# A minibinder on the surface of a DUF3343 domain

The surface we are looking at belongs to a DUF3343 domain-containing protein from a Clostridiaceae bacterium. The binder covered one face of a helix and the strands beside it, a patch that mixed aromatic, aliphatic and positively charged side chains.

The target sequence: MKISSNTSNDSDLQQLFVATFFTHYGAITFCKTLRDMGDPEARMIPAPRSLSVSCGSAVIFSISFNPDTMPNEDTEGVFRIIGDDDYVQIYEN

The starting minibinder, 72 residues long: QSRPLTPRESGQALGRLMSTLGYEEKYRAYEVDMRVLDAPEPLTADEIAELLAEEGGLSAEAVRRFREILAQ

The predicted pose of the binder on its target:
């Protein structure tokens, strides 16, 4: 059993999120907004194949998701990445 | 006449183009998406087509398809 009482750093845990959209325009504007807000590493990606999506363009990002301020009209869902091909939905339009 | 496209117009056309691209082409084209949205002035179809070819490295066929989408 691994005990995380030492050397475990929150900085070693990367929180990554994927947002999905109804339209490509929604994806690019969300990505630009995130880069402007404080995640210069936010990137457009092809939507992960395991997610059922309306549009094939998605945004991967690492800043904390705020459902009150960050979704645009076209944001379909937001997922936290918990492993390879493992997602937990944290927002639904 | 070649007029500037609004961000919504260019985003819609680029989105339709993306649905026709393979995985590798999509990654390169996404940088063009960001360039178009960040431009200090709206870009014309010809300017976006040049970015797709030169910065995105997309084939002449893909660039032609972008123009066809806009003509619809």
């Amino acid at each position: 059993m691994k005990i995380s009482s030492n050397t475990s750093n929150d900085s070693d845990l990367q929180q990554l999120f994927v947002a999905t959209f109804f339209t490509h325009y929604g994806a690019i504007t969300f990505c630009k907004t995130l880069r402007d807000m404080g995640d210069p590493e936010a990137r457009m990606i092809p939507a992960p194949r395991s997610l059922s999506v309306s549009c094939g363009s998605a945004v991967i990002f690492s800043i904390s998701f705020n459902p009150d301020t960050m979704p645009n009209e076209d944001t379909e869902g937001v997922f936290r990445i918990i492993g390879d091909d493992d997602y937990v939905q944290i927002y639904e339009n | 006449q070649s007029r500037p496209l609004t961000p919504r117009e260019s985003g819609q056309a680029l989105g339709r183009l993306m649905s026709t691209l393979g995985y590798e082409e999509k990654y390169r084209a996404y940088e063009v998406d960001m360039r178009v949205l960040d431009a200090p002035e709206p870009l014309t179809a010809d300017e976006i087509a040049e970015l797709l070819a030169e910065e995105g490295g997309l084939s002449a066929e893909a660039v032609r398809r972008f123009r066809e989408i806009l003509a619809q």

Nothing here was measured in a laboratory; all structures and effects on binding were computed predictions.

At the start, the binder's first helix set P7 and R8 against target Y25, and M18 against target H24. Its second helix ran across the patch. Binder Y23, Y27 and Y30 gathered around target P46 on the strand side, while binder D33, M34, L37 and D38 followed the target helix from H24 to R35. A script chose the mutations, and each candidate was built on the running best and compared with it.

## Along the second helix

We begin with M34->F, in the binder's second helix, which improved the modelled interface. Methionine had rested against target C31, K32 and R35. Phenylalanine kept those neighbours and also reached I28 and M44, so its broad ring probably filled the space between helix and strand better. Although binder Y30 lost its hydrogen bond and packing with target S57, this candidate became the running best.

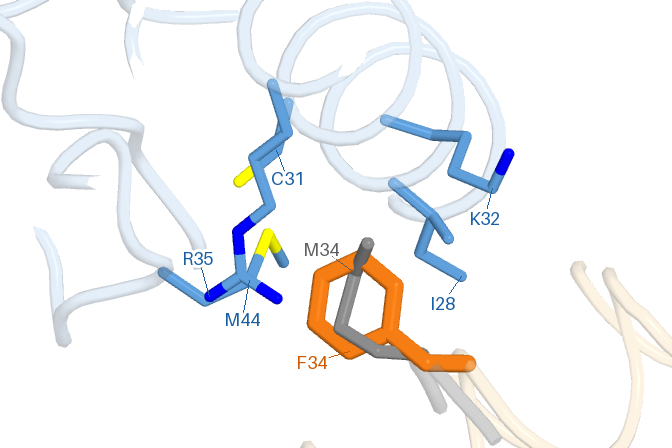
M34->F beside target I28, C31, K32, R35 and M44, with the old side chain gray, the new one orange and target residues blue. The close-ups each come from a single predicted structure, whose polar contacts are dashed; the text follows the consensus of the predictions, so the two can differ.

With K26->W, two turns back along that helix, the design was predicted to bind far more weakly. Lysine had leaned on target P46, whereas the tryptophan variant could not be placed reliably. Perhaps a rigid indole could not fit where a flexible chain had.

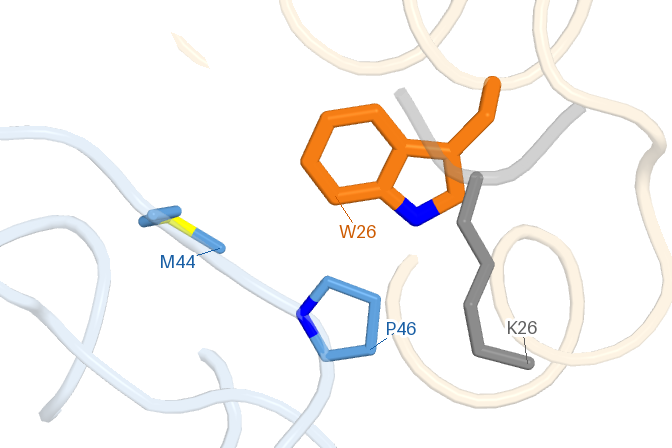
K26->W, shown with target M44 and P46.

D38->S made the modelled interface deteriorate sharply. The aspartate, toward the far end of the second helix, had formed a salt bridge with target K32, and with serine no dependable binding arrangement emerged. Losing that charge pairing was the likely cost.

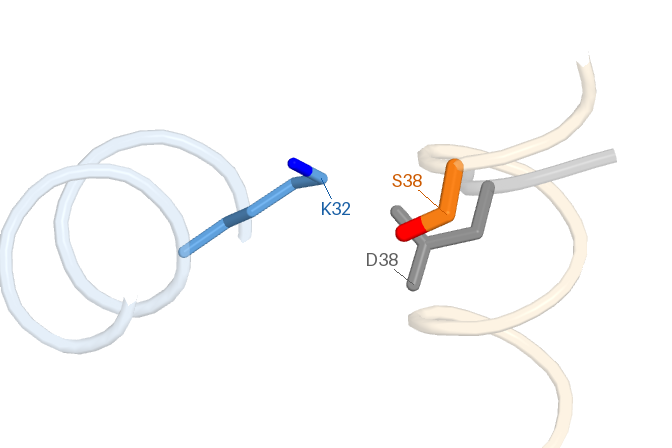
D38->S next to target K32.

The candidate carrying Y30->L was expected to bind much more weakly. Tyrosine had lain against target H24, M44 and I45 and hydrogen-bonded to the I45 backbone. The new placement was uncertain, but leucine lacked both the ring and the hydroxyl, and either could have mattered.

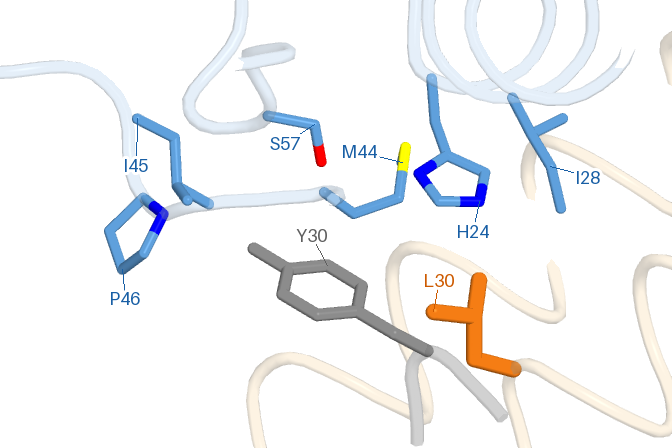
Y30->L among target H24, I28, M44, I45, P46 and S57.

## Around target H24 and I28

In the binder's first helix, G11->H weakened predicted binding. Glycine had only grazed target H24 and Y25. Histidine settled against Y25 and I28, but binder Y30 lost touch with target H24. The polar ring may have suited those neighbours poorly, or nudged the packing nearby.

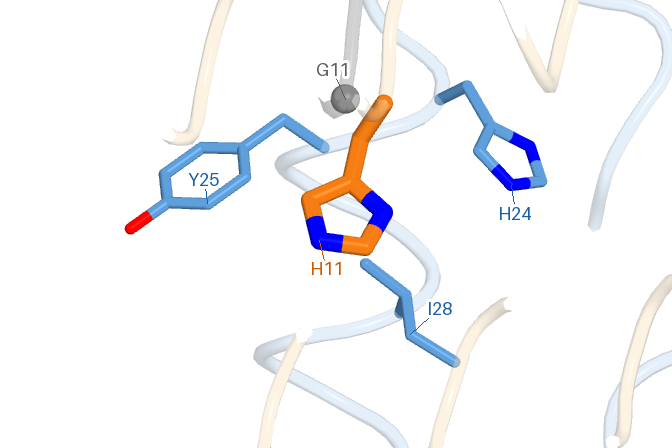
G11->H facing target H24, Y25 and I28.

Back in the second helix, Y30->N brought a large deterioration in the modelled interface. No trustworthy pose replaced tyrosine's contacts with target H24, M44 and I45. Asparagine could form hydrogen bonds, but it was probably too short to reach the I45 backbone and too small to stand in for the ring.

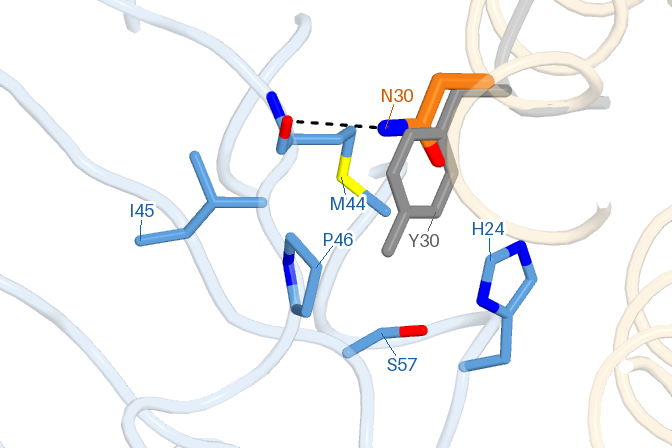
Y30->N with target H24, M44, I45, P46 and S57.

F34->Q and D38->Y came together, and predicted binding fell steeply. The pair removed both the ring lodged among target I28, C31, K32, R35 and M44 and the salt bridge to K32, leaving the binder's position unresolved. Either loss could have contributed.

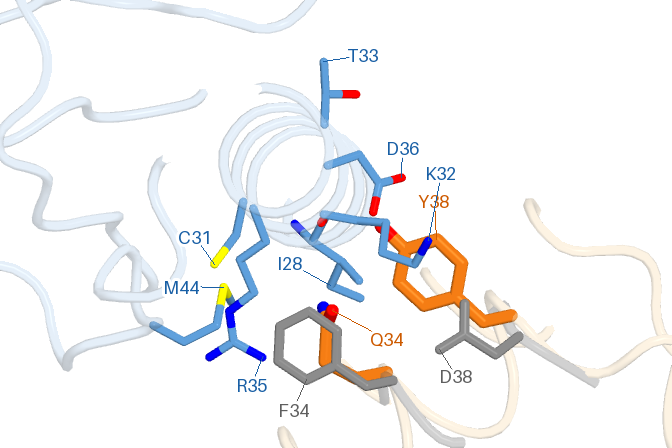
F34->Q and D38->Y laid onto the earlier design's pose, near target I28, C31, K32, R35 and M44.

With G11->I, the binder was predicted to bind far more tightly. Where glycine had hardly made contact, isoleucine pressed against target H24, Y25 and I28, and binder Y30 recovered its packing and hydrogen bond with target S57. Recall that histidine had also added bulk here. The contrast suggested that the space suited a branched, nonpolar side chain. The running best now carried I11 and F34.

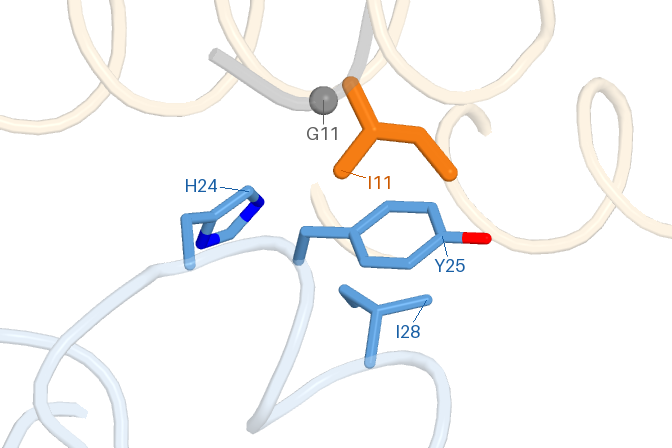
G11->I facing target H24, Y25 and I28.

## The face of the target helix

The modelled interface deteriorated badly with F34->L. Leucine held on to target I28 and K32 but gave up C31, R35 and M44. The changes spread: binder I11 and M18 came away from target H24, and binder Y30 lost its bond to the backbone of target I45. A new salt bridge from binder E31 to target R35 did not compensate. Phenylalanine apparently helped seat both binder helices.

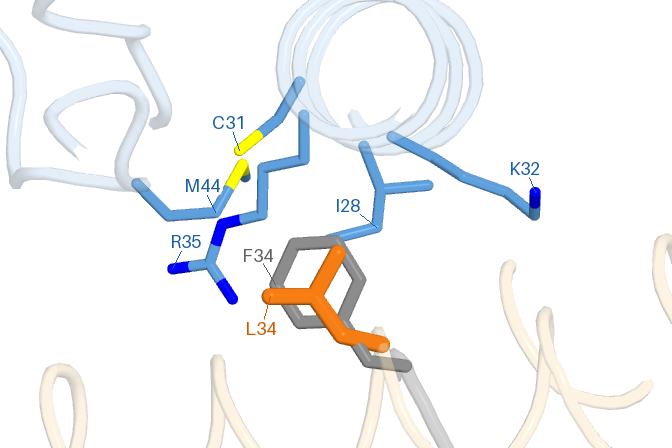
F34->L among target I28, C31, K32, R35 and M44.

A candidate combining M18->L in the first helix with D38->N in the second was predicted to bind much more weakly. Leucine still touched target H24, as methionine had, while asparagine traded the salt bridge with target K32 for a hydrogen bond. Lost charge would fit the earlier serine result, although the two mutations were not separated.

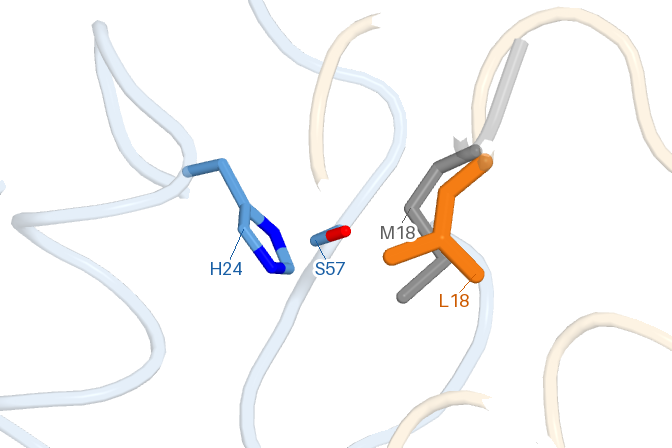
M18->L near target H24 and S57.

L37->R, in the second helix, greatly weakened predicted binding. Leucine had covered target I28, T29 and K32, and the arginine variant found no convincing placement. A positive charge was plausibly unwelcome against nonpolar I28 and beside the like charge of K32.

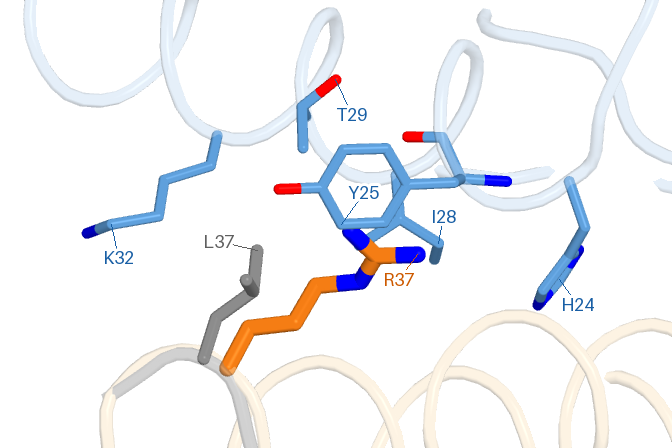
L37->R laid onto the earlier design's pose, with target H24, Y25, I28, T29 and K32.

F34->Q and D38->Y then came up again, now alongside binder I11, and the modelled interface deteriorated severely. Without the phenylalanine's packing and the salt bridge to target K32, the pose was once more uncertain. The added packing from the first helix evidently could not make up for the pair.

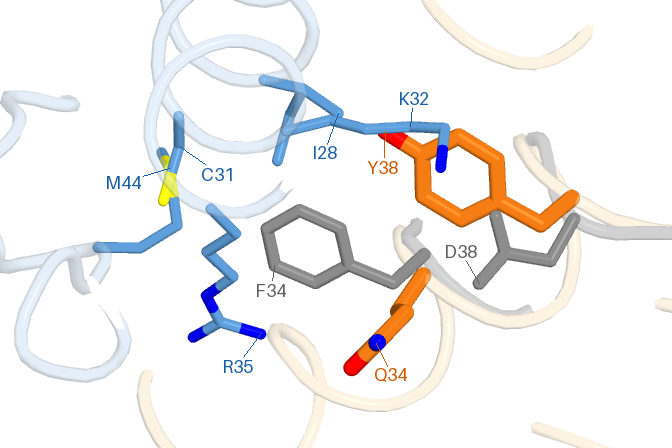
F34->Q and D38->Y overlaid on the earlier design's pose, beside target I28, C31, K32, R35 and M44.

For G15->A, in the first helix, the prediction was much weaker binding. Glycine had just brushed target H24, and alanine's methyl group now sat against it. The contacts did not explain so large a drop, though the helix may have needed to approach more closely than a methyl allowed.

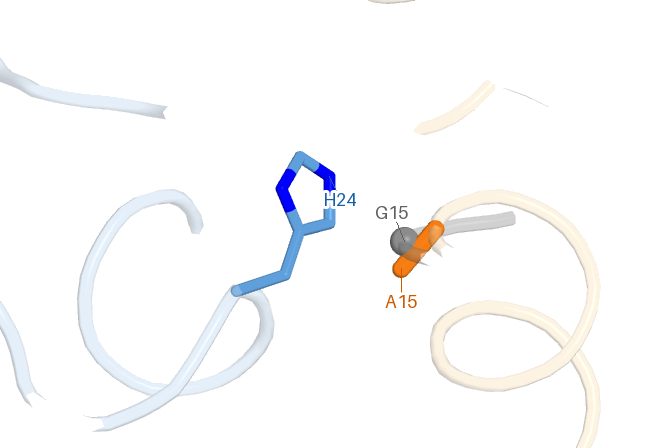
G15->A next to target H24.

F34->Y left the design expected to bind far more weakly. Tyrosine retained target I28, K32 and R35 but lost C31 and M44. Binder I11, K26 and Y27 also parted from target H24, P46 and I45, respectively, while the salt bridge between binder E31 and target R35 reappeared. The only added group was a hydroxyl, so the ring's tip probably occupied a tight, nonpolar spot.

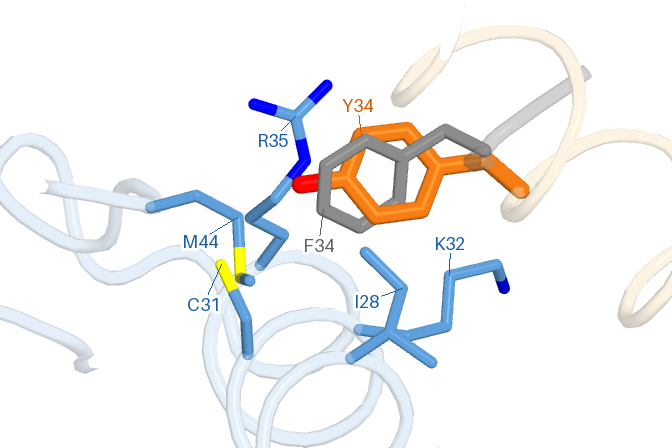
F34->Y among target I28, C31, K32, R35 and M44.

## Target Y25 and its surroundings

When R8->W was paired with D38->N, the modelled interface deteriorated greatly. Arginine, early in the first helix, had lain against target Y25, and aspartate had paired with target K32. The variant had no reliable pose. Removing the negative charge might have been enough, so tryptophan's own effect remained unknown.

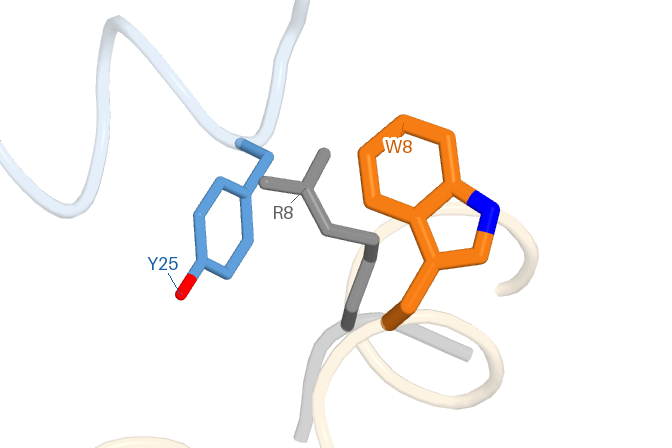
R8->W laid onto the earlier design's pose, beside target Y25.

R8->Y together with Y30->I gave much weaker predicted binding. The new tyrosine kept arginine's contact with target Y25, and binder Q12 gained a hydrogen bond to that residue's backbone. Isoleucine, however, touched only target M44, losing H24, I45 and S57 along with the hydrogen bonds. Binder K26, D33 and F34 also lost packing against target P46, H24 and M44, respectively. Earlier results made position 30 the likelier cause, without isolating it here.

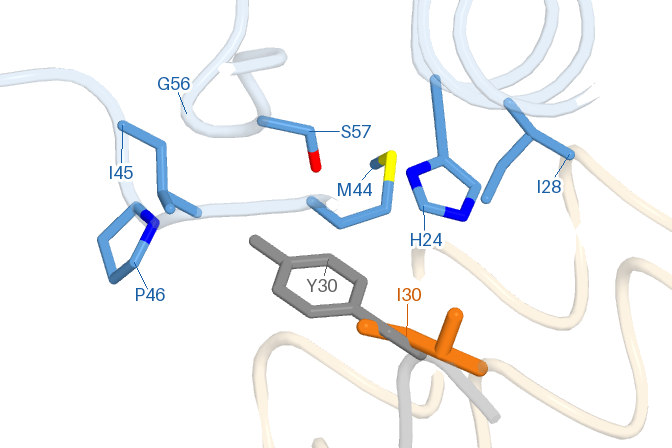
Y30->I with target H24, I28, M44, I45, P46, G56 and S57.

The combination of G15->K and L37->Y caused a major deterioration in the modelled interface. It put a long, charged chain where glycine had skimmed target H24, and a large ring where leucine had met target I28, T29 and K32. Crowding at either site was plausible, but there was no dependable structure to confirm it.

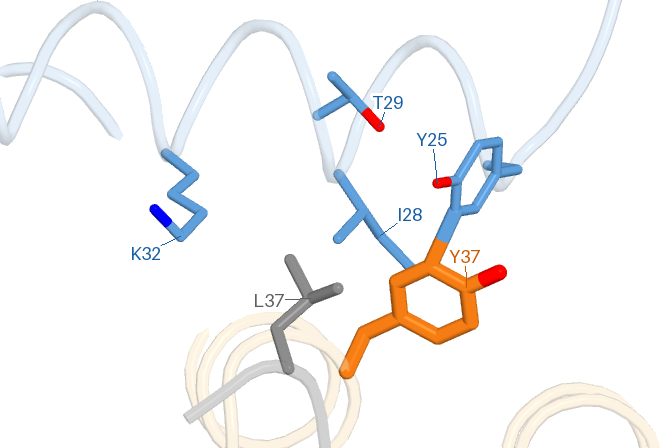
L37->Y beside target Y25, I28, T29 and K32.

## From target P46 across to H24

Y23->A, near the start of the second helix, left predicted binding essentially unchanged. Tyrosine had touched target P46, while alanine made no lasting contact with the target. That contact therefore seemed dispensable, though with nothing gained, the running best kept Y23.

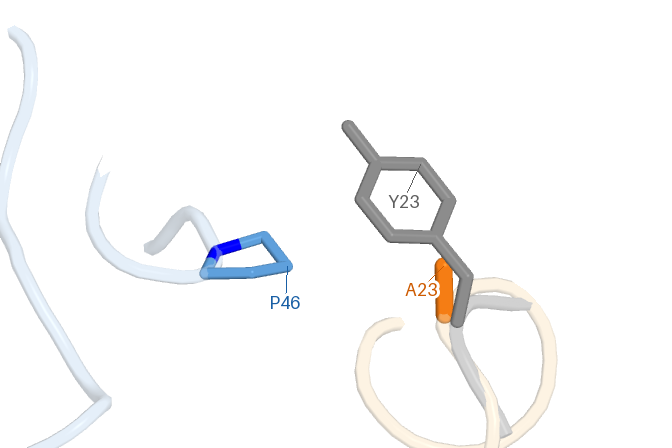
Y23->A next to target P46.

With S10->A in the first helix and D33->S in the second, the candidate was predicted to bind more tightly. Position 10 had no persistent target contact before or after. Serine at 33 preserved the hydrogen bond to target H24 and the contact with I28, but no longer packed against H24. Binder Y30 let go of target S57, and binder L37 of target I28.

These losses did not explain the gain. Alanine may have steadied its helix, or a small neutral serine may have been easier to bury than aspartate, but neither mutation was tried alone. Both were carried forward.

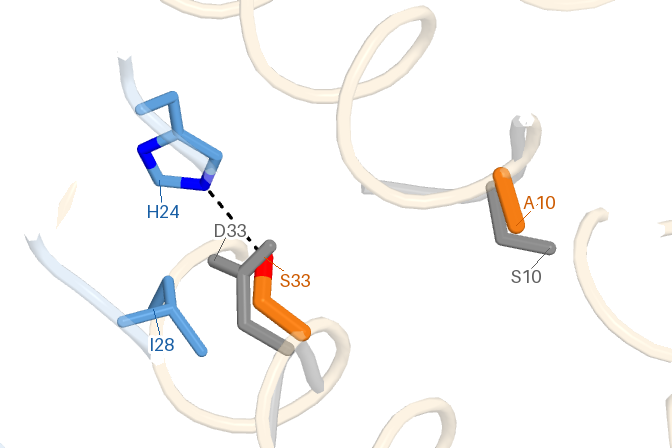
D33->S and S10->A, shown with target H24 and I28.

## The whole interface

That candidate was the best overall. It carried S10->A, G11->I, D33->S and M34->F, had a confidently modelled interface, and was predicted to bind far more tightly than the starting design.

Its sequence: QSRPLTPREAIQALGRLMSTLGYEEKYRAYEVSFRVLDAPEPLTADEIAELLAEEGGLSAEAVRRFREILAQ

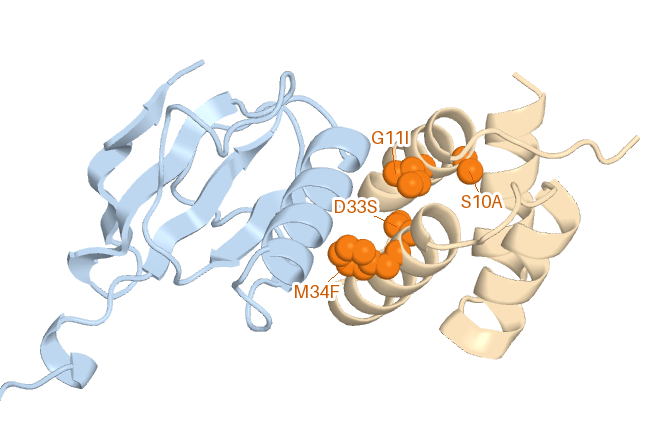
The final complex, with the target pale blue, the binder pale orange and side chains that differ from the start as orange spheres.

So what did this target want from a binder? The predictions favored closely fitted nonpolar side chains at two binder positions: isoleucine at 11, against target H24, Y25 and I28, and phenylalanine at 34, reaching target C31 and M44. Histidine at 11, and leucine or tyrosine at 34, were substitutes to avoid.

They also favored tyrosine at binder 30, with its ring against the target and its hydrogen bond to the backbone of target I45; the bond to target S57 appeared optional. Around target K32, they preferred a nonpolar leucine at binder 37 and a negative charge at 38. Near target H24, they favored keeping glycine at binder 15, and a hydrogen-bonding serine at 33, at least when accompanied by alanine at 10.

Binder position 23 could do without its ring, but elsewhere the predictions argued against tryptophan at 26, arginine at 37, a smaller side chain at 30, a neutral one at 38, and even an added methyl at 15.